Substitutions in an antibody Fv against the RQC P-site tRNA stabilizing factor

The antibody Fv described here covered a set of strands on the RQC P-site tRNA stabilizing factor, together with nearby loops and parts of both ends of the chain. This surface mixed glutamates, lysines and arginine with hydrophobic side chains.

Target sequence: MNKGIFKQNEICYNQTMRLDKFLKVSRLIKRRPVAKEVADKGRIKINGKLAKSSSDVKFNDTIEIRFGNKIVEVRVAELKEFTRKEDADKMYEMISETRITEEVE

Starting Fv: VH: EVQLVQSGAEVKKPGSSVKVSCKASGGTFRFGELSWVRQAPGQGLEWMGVIIGIRGTTNYAQKFQGRVTITADESTSTAYMELSSLRSEDTAVYYCARKQVGYNRLGSWGQGTLVTVSS VL: NFMLTQPHSVSESPGKTVTISCTRSSGSIGDNQVQWYQQRPGSAPTTVIYEDSKRPSGVPDRFSGSIDSSSNSASLTISGLKTEDEADYYCQSMDYGSYIMVFGGGTKLTVL

A model of the two together, with the target as the first chain:
Amino acid sequence: MNKGIFKQNEICYNQTMRLDKFLKVSRLIKRRPVAKEVADKGRIKINGKLAKSSSDVKFNDTIEIRFGNKIVEVRVAELKEFTRKEDADKMYEMISETRITEEVE
Amino acid sequence: EVQLVQSGAEVKKPGSSVKVSCKASGGTFRFGELSWVRQAPGQGLEWMGVIIGIRGTTNYAQKFQGRVTITADESTSTAYMELSSLRSEDTAVYYCARKQVGYNRLGSWGQGTLVTVSS
Amino acid sequence: NFMLTQPHSVSESPGKTVTISCTRSSGSIGDNQVQWYQQRPGSAPTTVIYEDSKRPSGVPDRFSGSIDSSSNSASLTISGLKTEDEADYYCQSMDYGSYIMVFGGGTKLTVL
Repeated sequence: MNKGIFKQNEICYNQTMRLDKFLKVSRLIKRRPVAKEVADKGRIKINGKLAKSSSDVKFNDTIEIRFGNKIVEVRVAELKEFTRKEDADKMYEMISETRITEEVE
Repeated sequence: EVQLVQSGAEVKKPGSSVKVSCKASGGTFRFGELSWVRQAPGQGLEWMGVIIGIRGTTNYAQKFQGRVTITADESTSTAYMELSSLRSEDTAVYYCARKQVGYNRLGSWGQGTLVTVSS
Repeated sequence: NFMLTQPHSVSESPGKTVTISCTRSSGSIGDNQVQWYQQRPGSAPTTVIYEDSKRPSGVPDRFSGSIDSSSNSASLTISGLKTEDEADYYCQSMDYGSYIMVFGGGTKLTVL
């Protein structure tokens, strides 16, 4: 049984979205040029691997965003081209938000 | 670094249920991803399921779907794993393990809880 | 979904080098990062390698991890073996398609 919250319906197979657009529409980063800069400076990982602003985002991907001195991790729950402000946070599941005290070596 | 302390060992009869707790200190569960992993005597590690983030979204391994329920109580920083319809092959040590923020690894493990299922 | 296959056991003498393999059954080993855990009897597992080849603080540099795309496998290599390295070792990776965690079957390392 693969039906549940971790599987999209059958009519949306292999849907992907650019990382910078996903970040903007989901309001994780409100402005697309900012999302592009953050990603292209190596501050974003998808599934543990460094990502670029043009990277494809898929359902269930884990996105880690390093903001200044904190790390935010989310799971991609929906891929929508447009969403209302009050519904934007439904595009992801917040996994964690943690202050970075120093780089860990 | 989060410390995970689990509830004590249990002896159960076949057909019953068990609920194991996992209390976190030094952090909060609502900002994390916590897995339950079991290990039967002499056997390997077997992932059972996960609970994620603020909403407490869960996902379970197919083998346990329908028998396992993972929950969390943010006010006490405690997660629970309940396994129903117990069988002798469910005899195992049950671990909770938390994904370390910023690293792709299970960085904190509870001490394990032995559940023995015997007639 | 995929499986991670490890040898059941390996053994080697103190001071020598051992390599434990972890072969992925389908899809590329390079698609998702591989972790390695060490487990001594009666204890919870601990991380010795994460993200293919990185060591947590406190893990000696004689532990190393690598990926071999041609054999579709990951390897844990332990050089300068010590008797305290005797333990069970598990590889692990995520299956993001179904958001599940996959462990290898485990390898018992004996240091003779």

All structures were computed, and every binding outcome was a prediction drawn from a modelled interface, with nothing measured. A script chose the substitutions, and each trial was built on the running best and compared with it. Residues are numbered sequentially along each chain, not by an antibody convention.

Trial 1. Light-chain Y99F removed the hydroxyl from a CDR-L3 tyrosine that lay against target F6, N60 and R75. Scoring suggested poorer predicted binding than the starting design. The variant could not be placed reliably on the target. Since phenylalanine keeps the ring, the hydroxyl probably mattered beside the polar target residues.

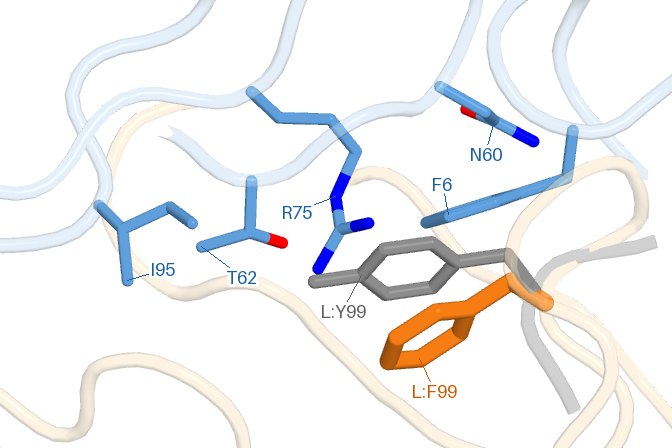
Light-chain Y99F near target F6, N60 and R75, with the old side chain gray, the new one orange and target residues blue. Dashes in these pictures mark polar contacts in a single prediction; the text goes by what most predictions agree on, which may be fewer bonds.

Trial 2. Heavy-chain F31I + G32Y came with light-chain Q33H. In CDR-H1, F31 had touched target S96 and E97, and G32 had shared a backbone hydrogen bond with target I95. In CDR-L1, Q33 had hydrogen-bonded to the backbone of target G48. The combination appeared to compromise modelled binding. No dependable structure emerged, and the loss could not be assigned to one substitution.

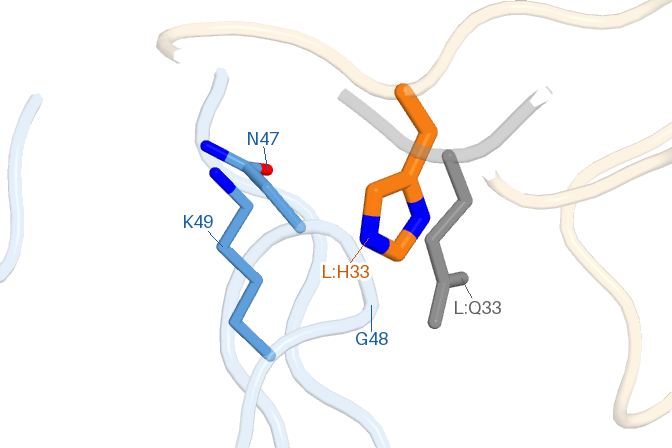
Light-chain Q33H beside target N47, G48 and K49.

Trial 3. Heavy-chain N59H + light-chain Y96A changed a CDR-H2 asparagine resting on target F6 and a CDR-L3 tyrosine resting on target N47. Against the running best, the variant lost on predicted affinity. Its contacts were uncertain. Alanine may have left a gap where the ring had been, though the histidine could also have been responsible.

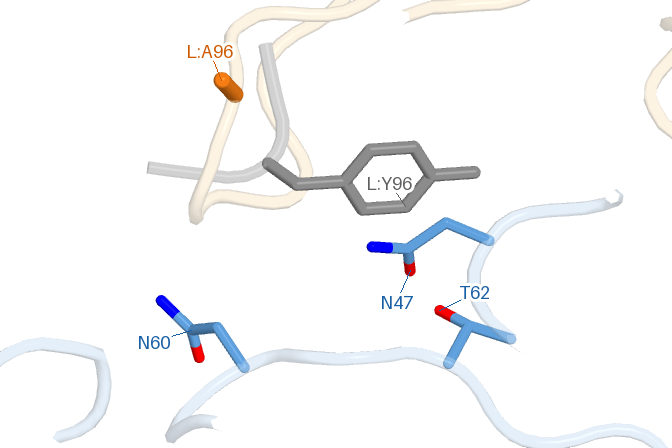
Light-chain Y96A, laid onto the earlier design's pose, with target N47, N60 and T62.

Trial 4. Heavy-chain I54R + T57I + N59M reworked CDR-H2. I54 had grazed target E93 and M94, and N59 had met target F6. T57 had sat against target I5, F6 and E93, hydrogen-bonding to the glutamate. Computed affinity was lower than for the running best, and the binding geometry was unresolved. Isoleucine is branched like threonine but lacks its hydroxyl, which offered one possible cause.

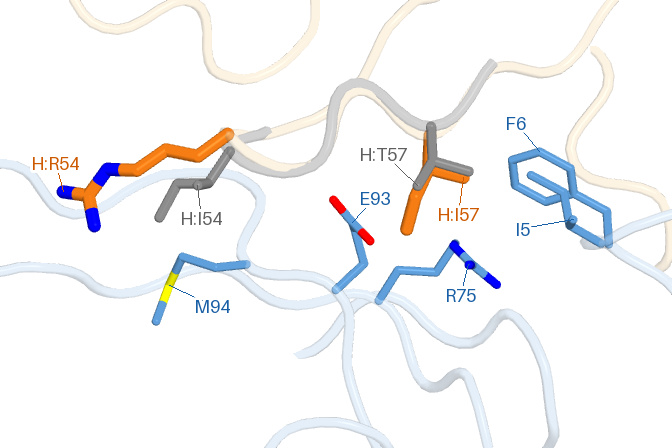
Heavy-chain T57I + I54R, laid onto the earlier design's pose, with target I5, F6, E93 and M94.

Trial 5. Light-chain S57P replaced a CDR-L2 serine that only brushed target E105. Scoring suggested roughly unchanged predicted binding, and the substitution was not kept. Proline made no lasting target contact, and heavy-chain I52 lost its packing against target E93. The position probably lay too near the rim to matter much.

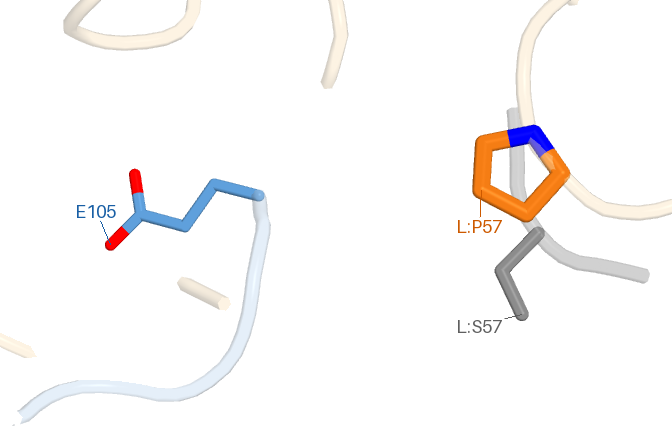
Light-chain S57P with target E105.

Trial 6. Heavy-chain G32I + T57H altered two hydrogen-bonding residues, the glycine paired with the backbone of target I95 and the threonine bonded to target E93. The pair appeared to weaken predicted binding. The model gave no trustworthy placement. Both new side chains were larger, so crowding at either site was plausible.

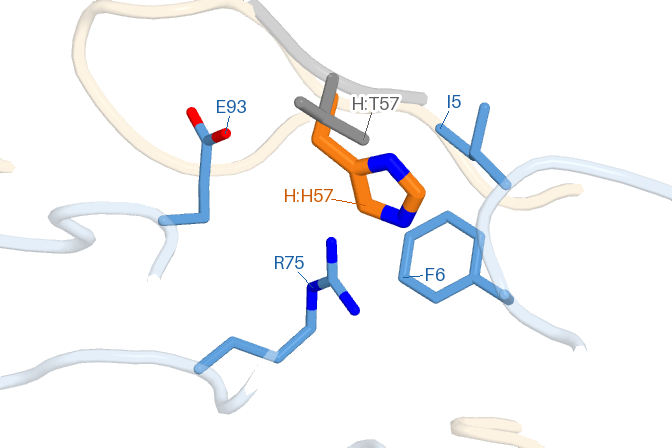
Heavy-chain T57H, laid onto the earlier design's pose, with target I5, F6, R75 and E93.

Trial 7. Heavy-chain I52F + V101H came with light-chain G30E. I52 in CDR-H2 had contacted target F6 and E93, V101 in CDR-H3 had leaned on target T98, and the backbone of G30 in CDR-L1 had hydrogen-bonded to target K49. The variant lost to the running best on modelled affinity. With all three side chains enlarged and no reliable complex, the cause stayed open.

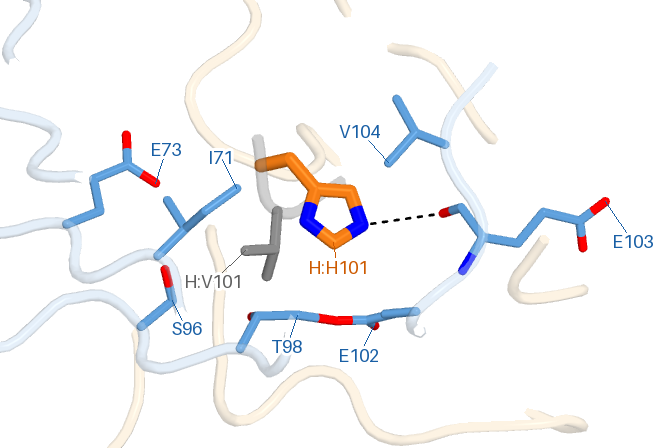
Heavy-chain V101H among target I71, E73, S96 and T98.

Trial 8. Heavy-chain R55H + N59V came with light-chain Y99L. R55 in CDR-H2 had formed a salt bridge with target D89 and contacted target E93. N59 and Y99 had both touched target F6, with the tyrosine also reaching target N60 and R75. Predicted affinity was lower than for the running best. New contacts could not be established, but losing the arginine's charge or the tyrosine's ring could have contributed.

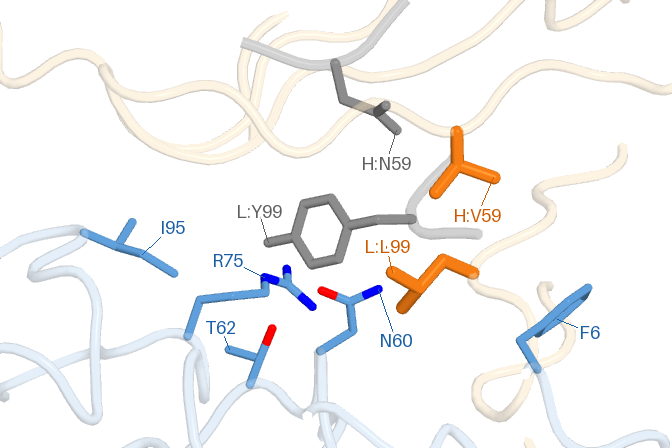
Light-chain Y99L + heavy-chain N59V with target F6, N60, T62 and R75.

Trial 9. Light-chain S98V replaced a CDR-L3 serine in glancing contact with target N60. Scoring suggested better predicted binding, and the variant became the running best. Valine still only skimmed target N60, while heavy-chain F31 lost its contact with target E97, so the contacts did not explain the gain. A branched side chain may have steadied the loop.

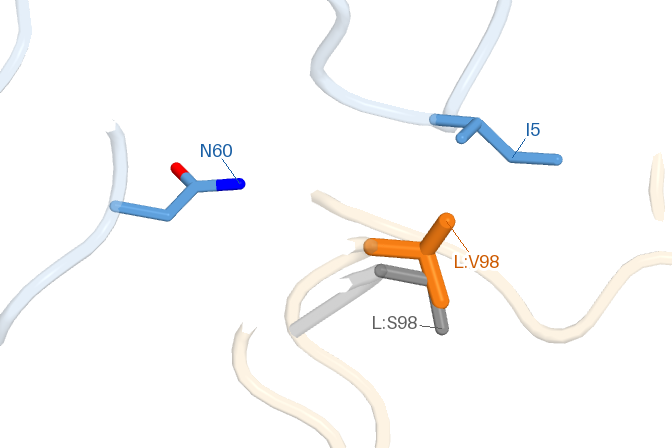
Light-chain S98V near target I5 and N60.

Trial 10. Heavy-chain R55G + G102A came with light-chain G97R. In the new running best, R55 had no persistent target contact. G102 in CDR-H3 had brushed target E64 and E73, and G97 in CDR-L3 had brushed target Y13 and N60. The set appeared to compromise predicted binding severely, and no credible pose was found. Each substitution added or removed a glycine, so altered loop shapes were a possible reason.

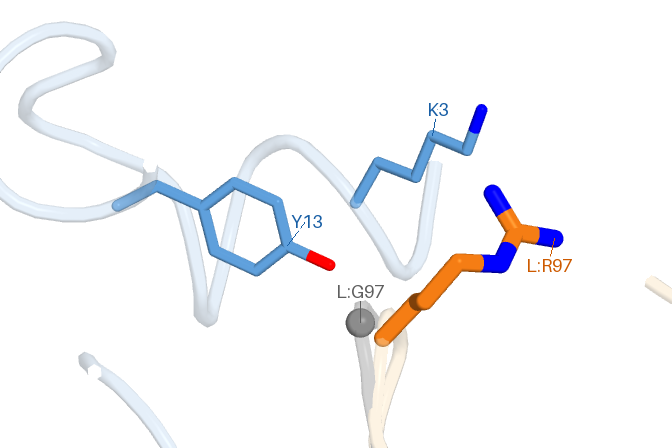
Light-chain G97R with target K3 and Y13.

Trial 11. Heavy-chain T57S + light-chain Y99T shortened the threonine that met target F6 and E93 and the tyrosine that met target N60 and R75. Against the running best, the variant lost heavily on computed affinity. Its placement was uncertain. Both positions still carried a hydroxyl, suggesting that size and reach also counted at one or both.

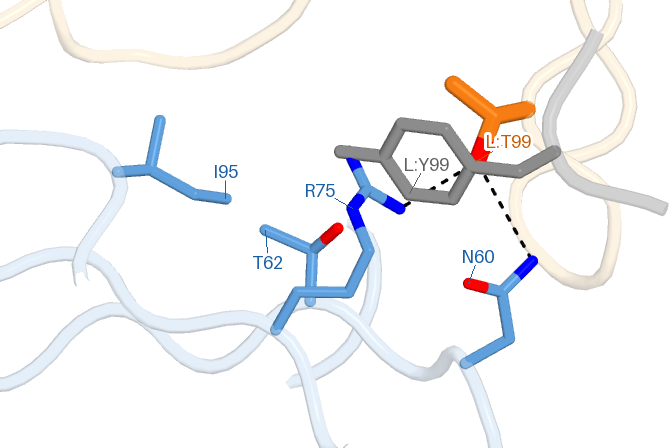
Light-chain Y99T beside target N60, T62, R75 and I95.

Trial 12. Heavy-chain Y103G + light-chain Q33H removed a CDR-H3 ring that by then had no stable target contact and replaced the glutamine lying on target G48 and K49. Predicted affinity was higher, and both substitutions entered the running best. Heavy-chain G103 lightly touched target E64 and E73. Light-chain H33 kept the packing, though without the hydrogen bond to target G48 in this model. Shedding an idle ring or laying histidine against the loop may have helped, but neither change was tested alone.

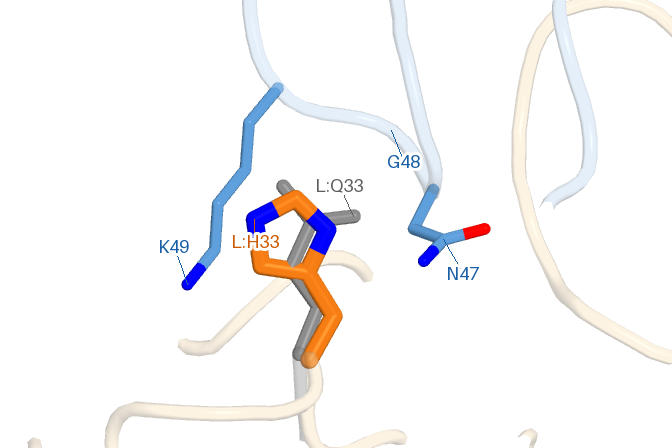
Light-chain Q33H with target N47, G48 and K49.

Trial 13. Heavy-chain F31V + light-chain Y99H exchanged two aromatic residues, the first against target S96 and the second against target N60 and R75. Scoring suggested much poorer predicted binding. The valine made no consistent contact, and the histidine packed against target F6 instead. A backbone hydrogen bond to target N60 moved from light-chain Y96 to G97, and heavy-chain I52 left target I95. Lost packing in either chain could have accounted for the drop.

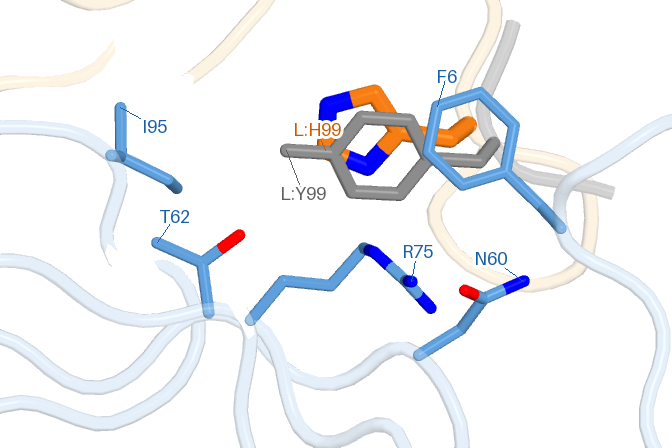
Light-chain Y99H among target F6, N60, T62 and R75.

Trial 14. Heavy-chain I54P + R55K + N104T spanned CDR-H2 and CDR-H3. I54 had grazed target M94, and N104 had lacked a regular partner. R55, in this running best, had a salt bridge to target E93 and hydrogen bonds to the backbone of target D89 and Y92. The trio appeared to boost modelled binding and was carried forward. All three new contacts were faint: P54 with target M94 and I95, K55 with target E93, and T104 with target N47 and G48. Elsewhere, the heavy-chain G102 backbone gained a hydrogen bond to target E73, and light-chain K54 no longer sat near the like charge of target K45. These indirect changes may have outweighed the loss of the arginine's bonds and of the contacts made by heavy-chain F31 and G32.

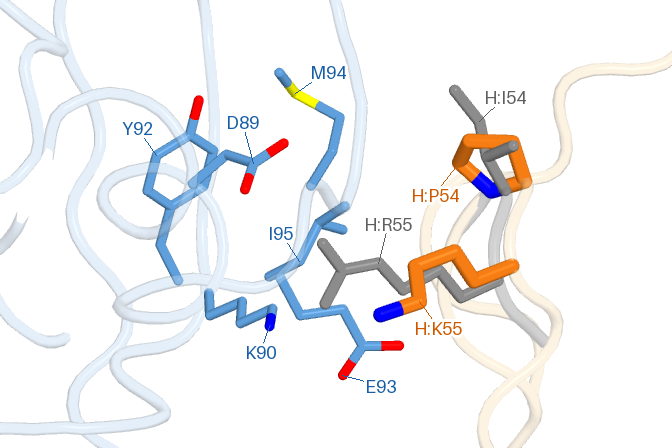
Heavy-chain R55K + I54P with target D89, Y92, E93, M94 and I95.

Trial 15. Light-chain Y99H was tried alone, on a tyrosine that now packed against target I5, N60 and R75 and hydrogen-bonded to target T62. The variant lost to the running best by a wide margin on predicted affinity. Histidine only skimmed target N60, T62 and R75, and new packing by heavy-chain P54 and light-chain Y96 did not compensate. The smaller ring probably could not both fill the site and reach the hydrogen-bond partner.

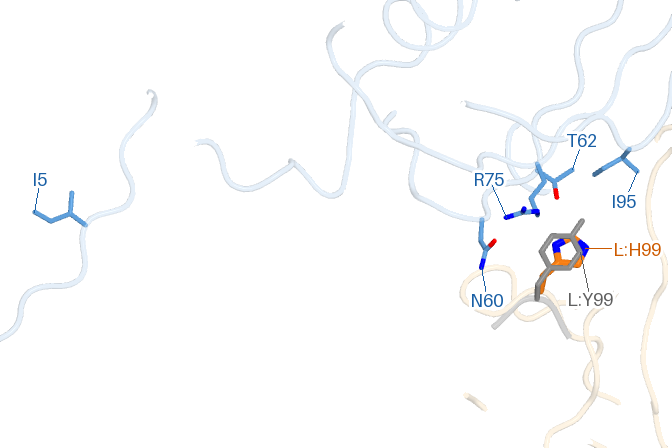
Light-chain Y99H near target I5, N60, T62 and R75.

Trial 16. Heavy-chain T57H + G102R replaced the threonine that touched target I5 and hydrogen-bonded to target E93, and the glycine whose backbone bonded to target E73. Computed affinity was far lower than for the running best. Histidine kept only packing against target E93. Arginine formed salt bridges with target E64 and E105 and lay on target I71, but it approached target K45 and the backbone bond disappeared. The new salt bridges apparently could not offset the lost hydrogen bonds and the repulsion.

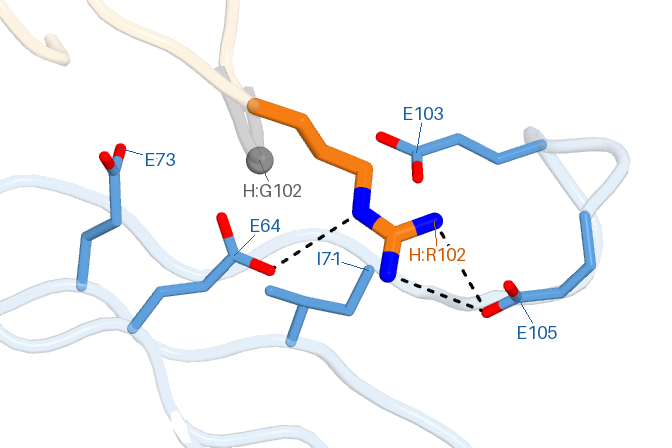
Heavy-chain G102R among target E64, I71, E73 and E105.

Trial 17. Heavy-chain G102R alone changed the same glycine bonded to target E73. Scoring suggested poorer predicted binding. Arginine again met target I71 and neared target K45, this time without salt bridges, and heavy-chain I52 lost contact with target I95. Repulsion and the missing backbone bond were likely costs. The milder loss than in trial 16 implied that T57H had done additional harm there.

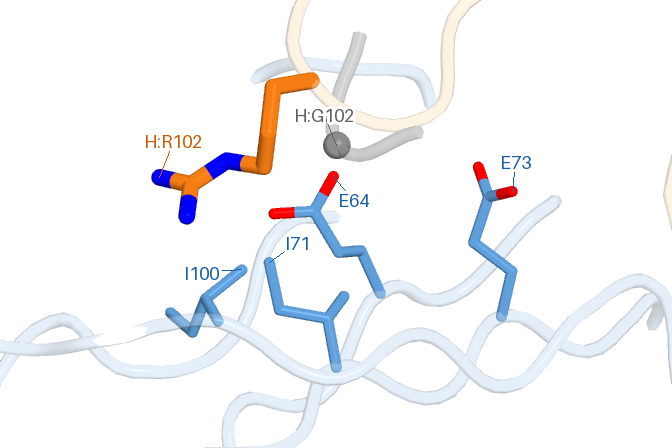
Heavy-chain G102R with target E64, I71, E73 and I100.

Trial 18. Heavy-chain G103P came with light-chain H33K + Y99R. G103 had brushed target E64 and E73. H33 had rested on target G48 and K49, now with a hydrogen bond to the G48 backbone, and Y99 had engaged target I5, N60, T62 and R75. The set appeared to damage predicted binding greatly. No reliable structure showed why, though proline may have distorted CDR-H3, and the new positive charges may have been repelled by target K49 and R75.

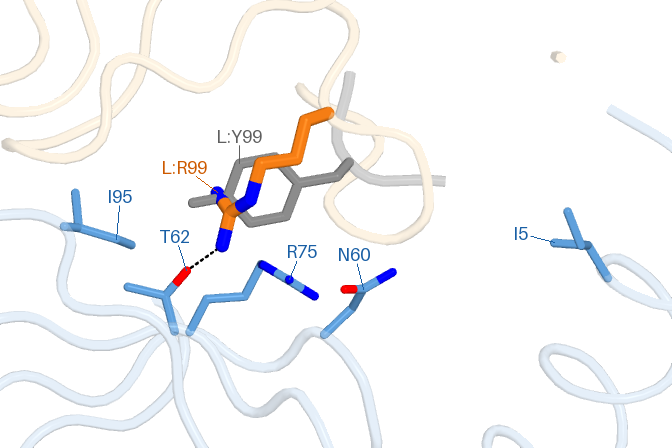
Light-chain Y99R beside target I5, N60, T62 and R75.

The best design overall came from trial 14. It carried heavy-chain I54P + R55K + Y103G + N104T and light-chain Q33H + S98V. Its predicted binding was far better than that of the start, and its interface was modelled with confidence.

Final Fv: VH: EVQLVQSGAEVKKPGSSVKVSCKASGGTFRFGELSWVRQAPGQGLEWMGVIIGPKGTTNYAQKFQGRVTITADESTSTAYMELSSLRSEDTAVYYCARKQVGGTRLGSWGQGTLVTVSS VL: NFMLTQPHSVSESPGKTVTISCTRSSGSIGDNHVQWYQQRPGSAPTTVIYEDSKRPSGVPDRFSGSIDSSSNSASLTISGLKTEDEADYYCQSMDYGVYIMVFGGGTKLTVL

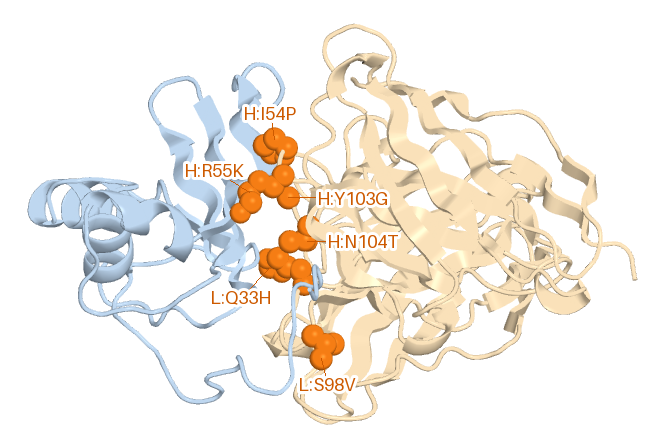
The whole final complex, with the target pale blue, the binder pale orange and side chains that differ from the start as orange spheres.

Against this target, the predictions most clearly favored tyrosine at light-chain 99, with its ring against target I5, N60 and R75 and a hydrogen bond to target T62. Every variant that replaced it fared worse, including phenylalanine and histidine tried alone. Nearby, the favored light chain used aromatic Y96 on target N47, with a backbone bond to target N60, and hydrophobic V98 on target F6. Light-chain H33 and the G30 backbone held the target loop at G48 and K49.

In the heavy chain, the predictions favored compact side chains. T57 combined packing with a hydrogen bond to target E93, and N59 rested on target I5. Aliphatic I52 covered target I5 and I95, and V101 covered target I71 and T98. Target E73 was met by the positive charge of heavy-chain K99 and the backbone of G102. Support for the individual heavy-chain substitutions at 54, 55, 103 and 104, and for light-chain H33, was weaker because they arrived in groups.

The predictions argued against shrinking light-chain Y99, putting histidine at heavy-chain 57 or placing arginine at heavy-chain 102, where the target's glutamates had its K45 as a neighbor. They favored keeping well-placed hydrogen bonds and packing intact while varying the loosely engaged loop residues beside them.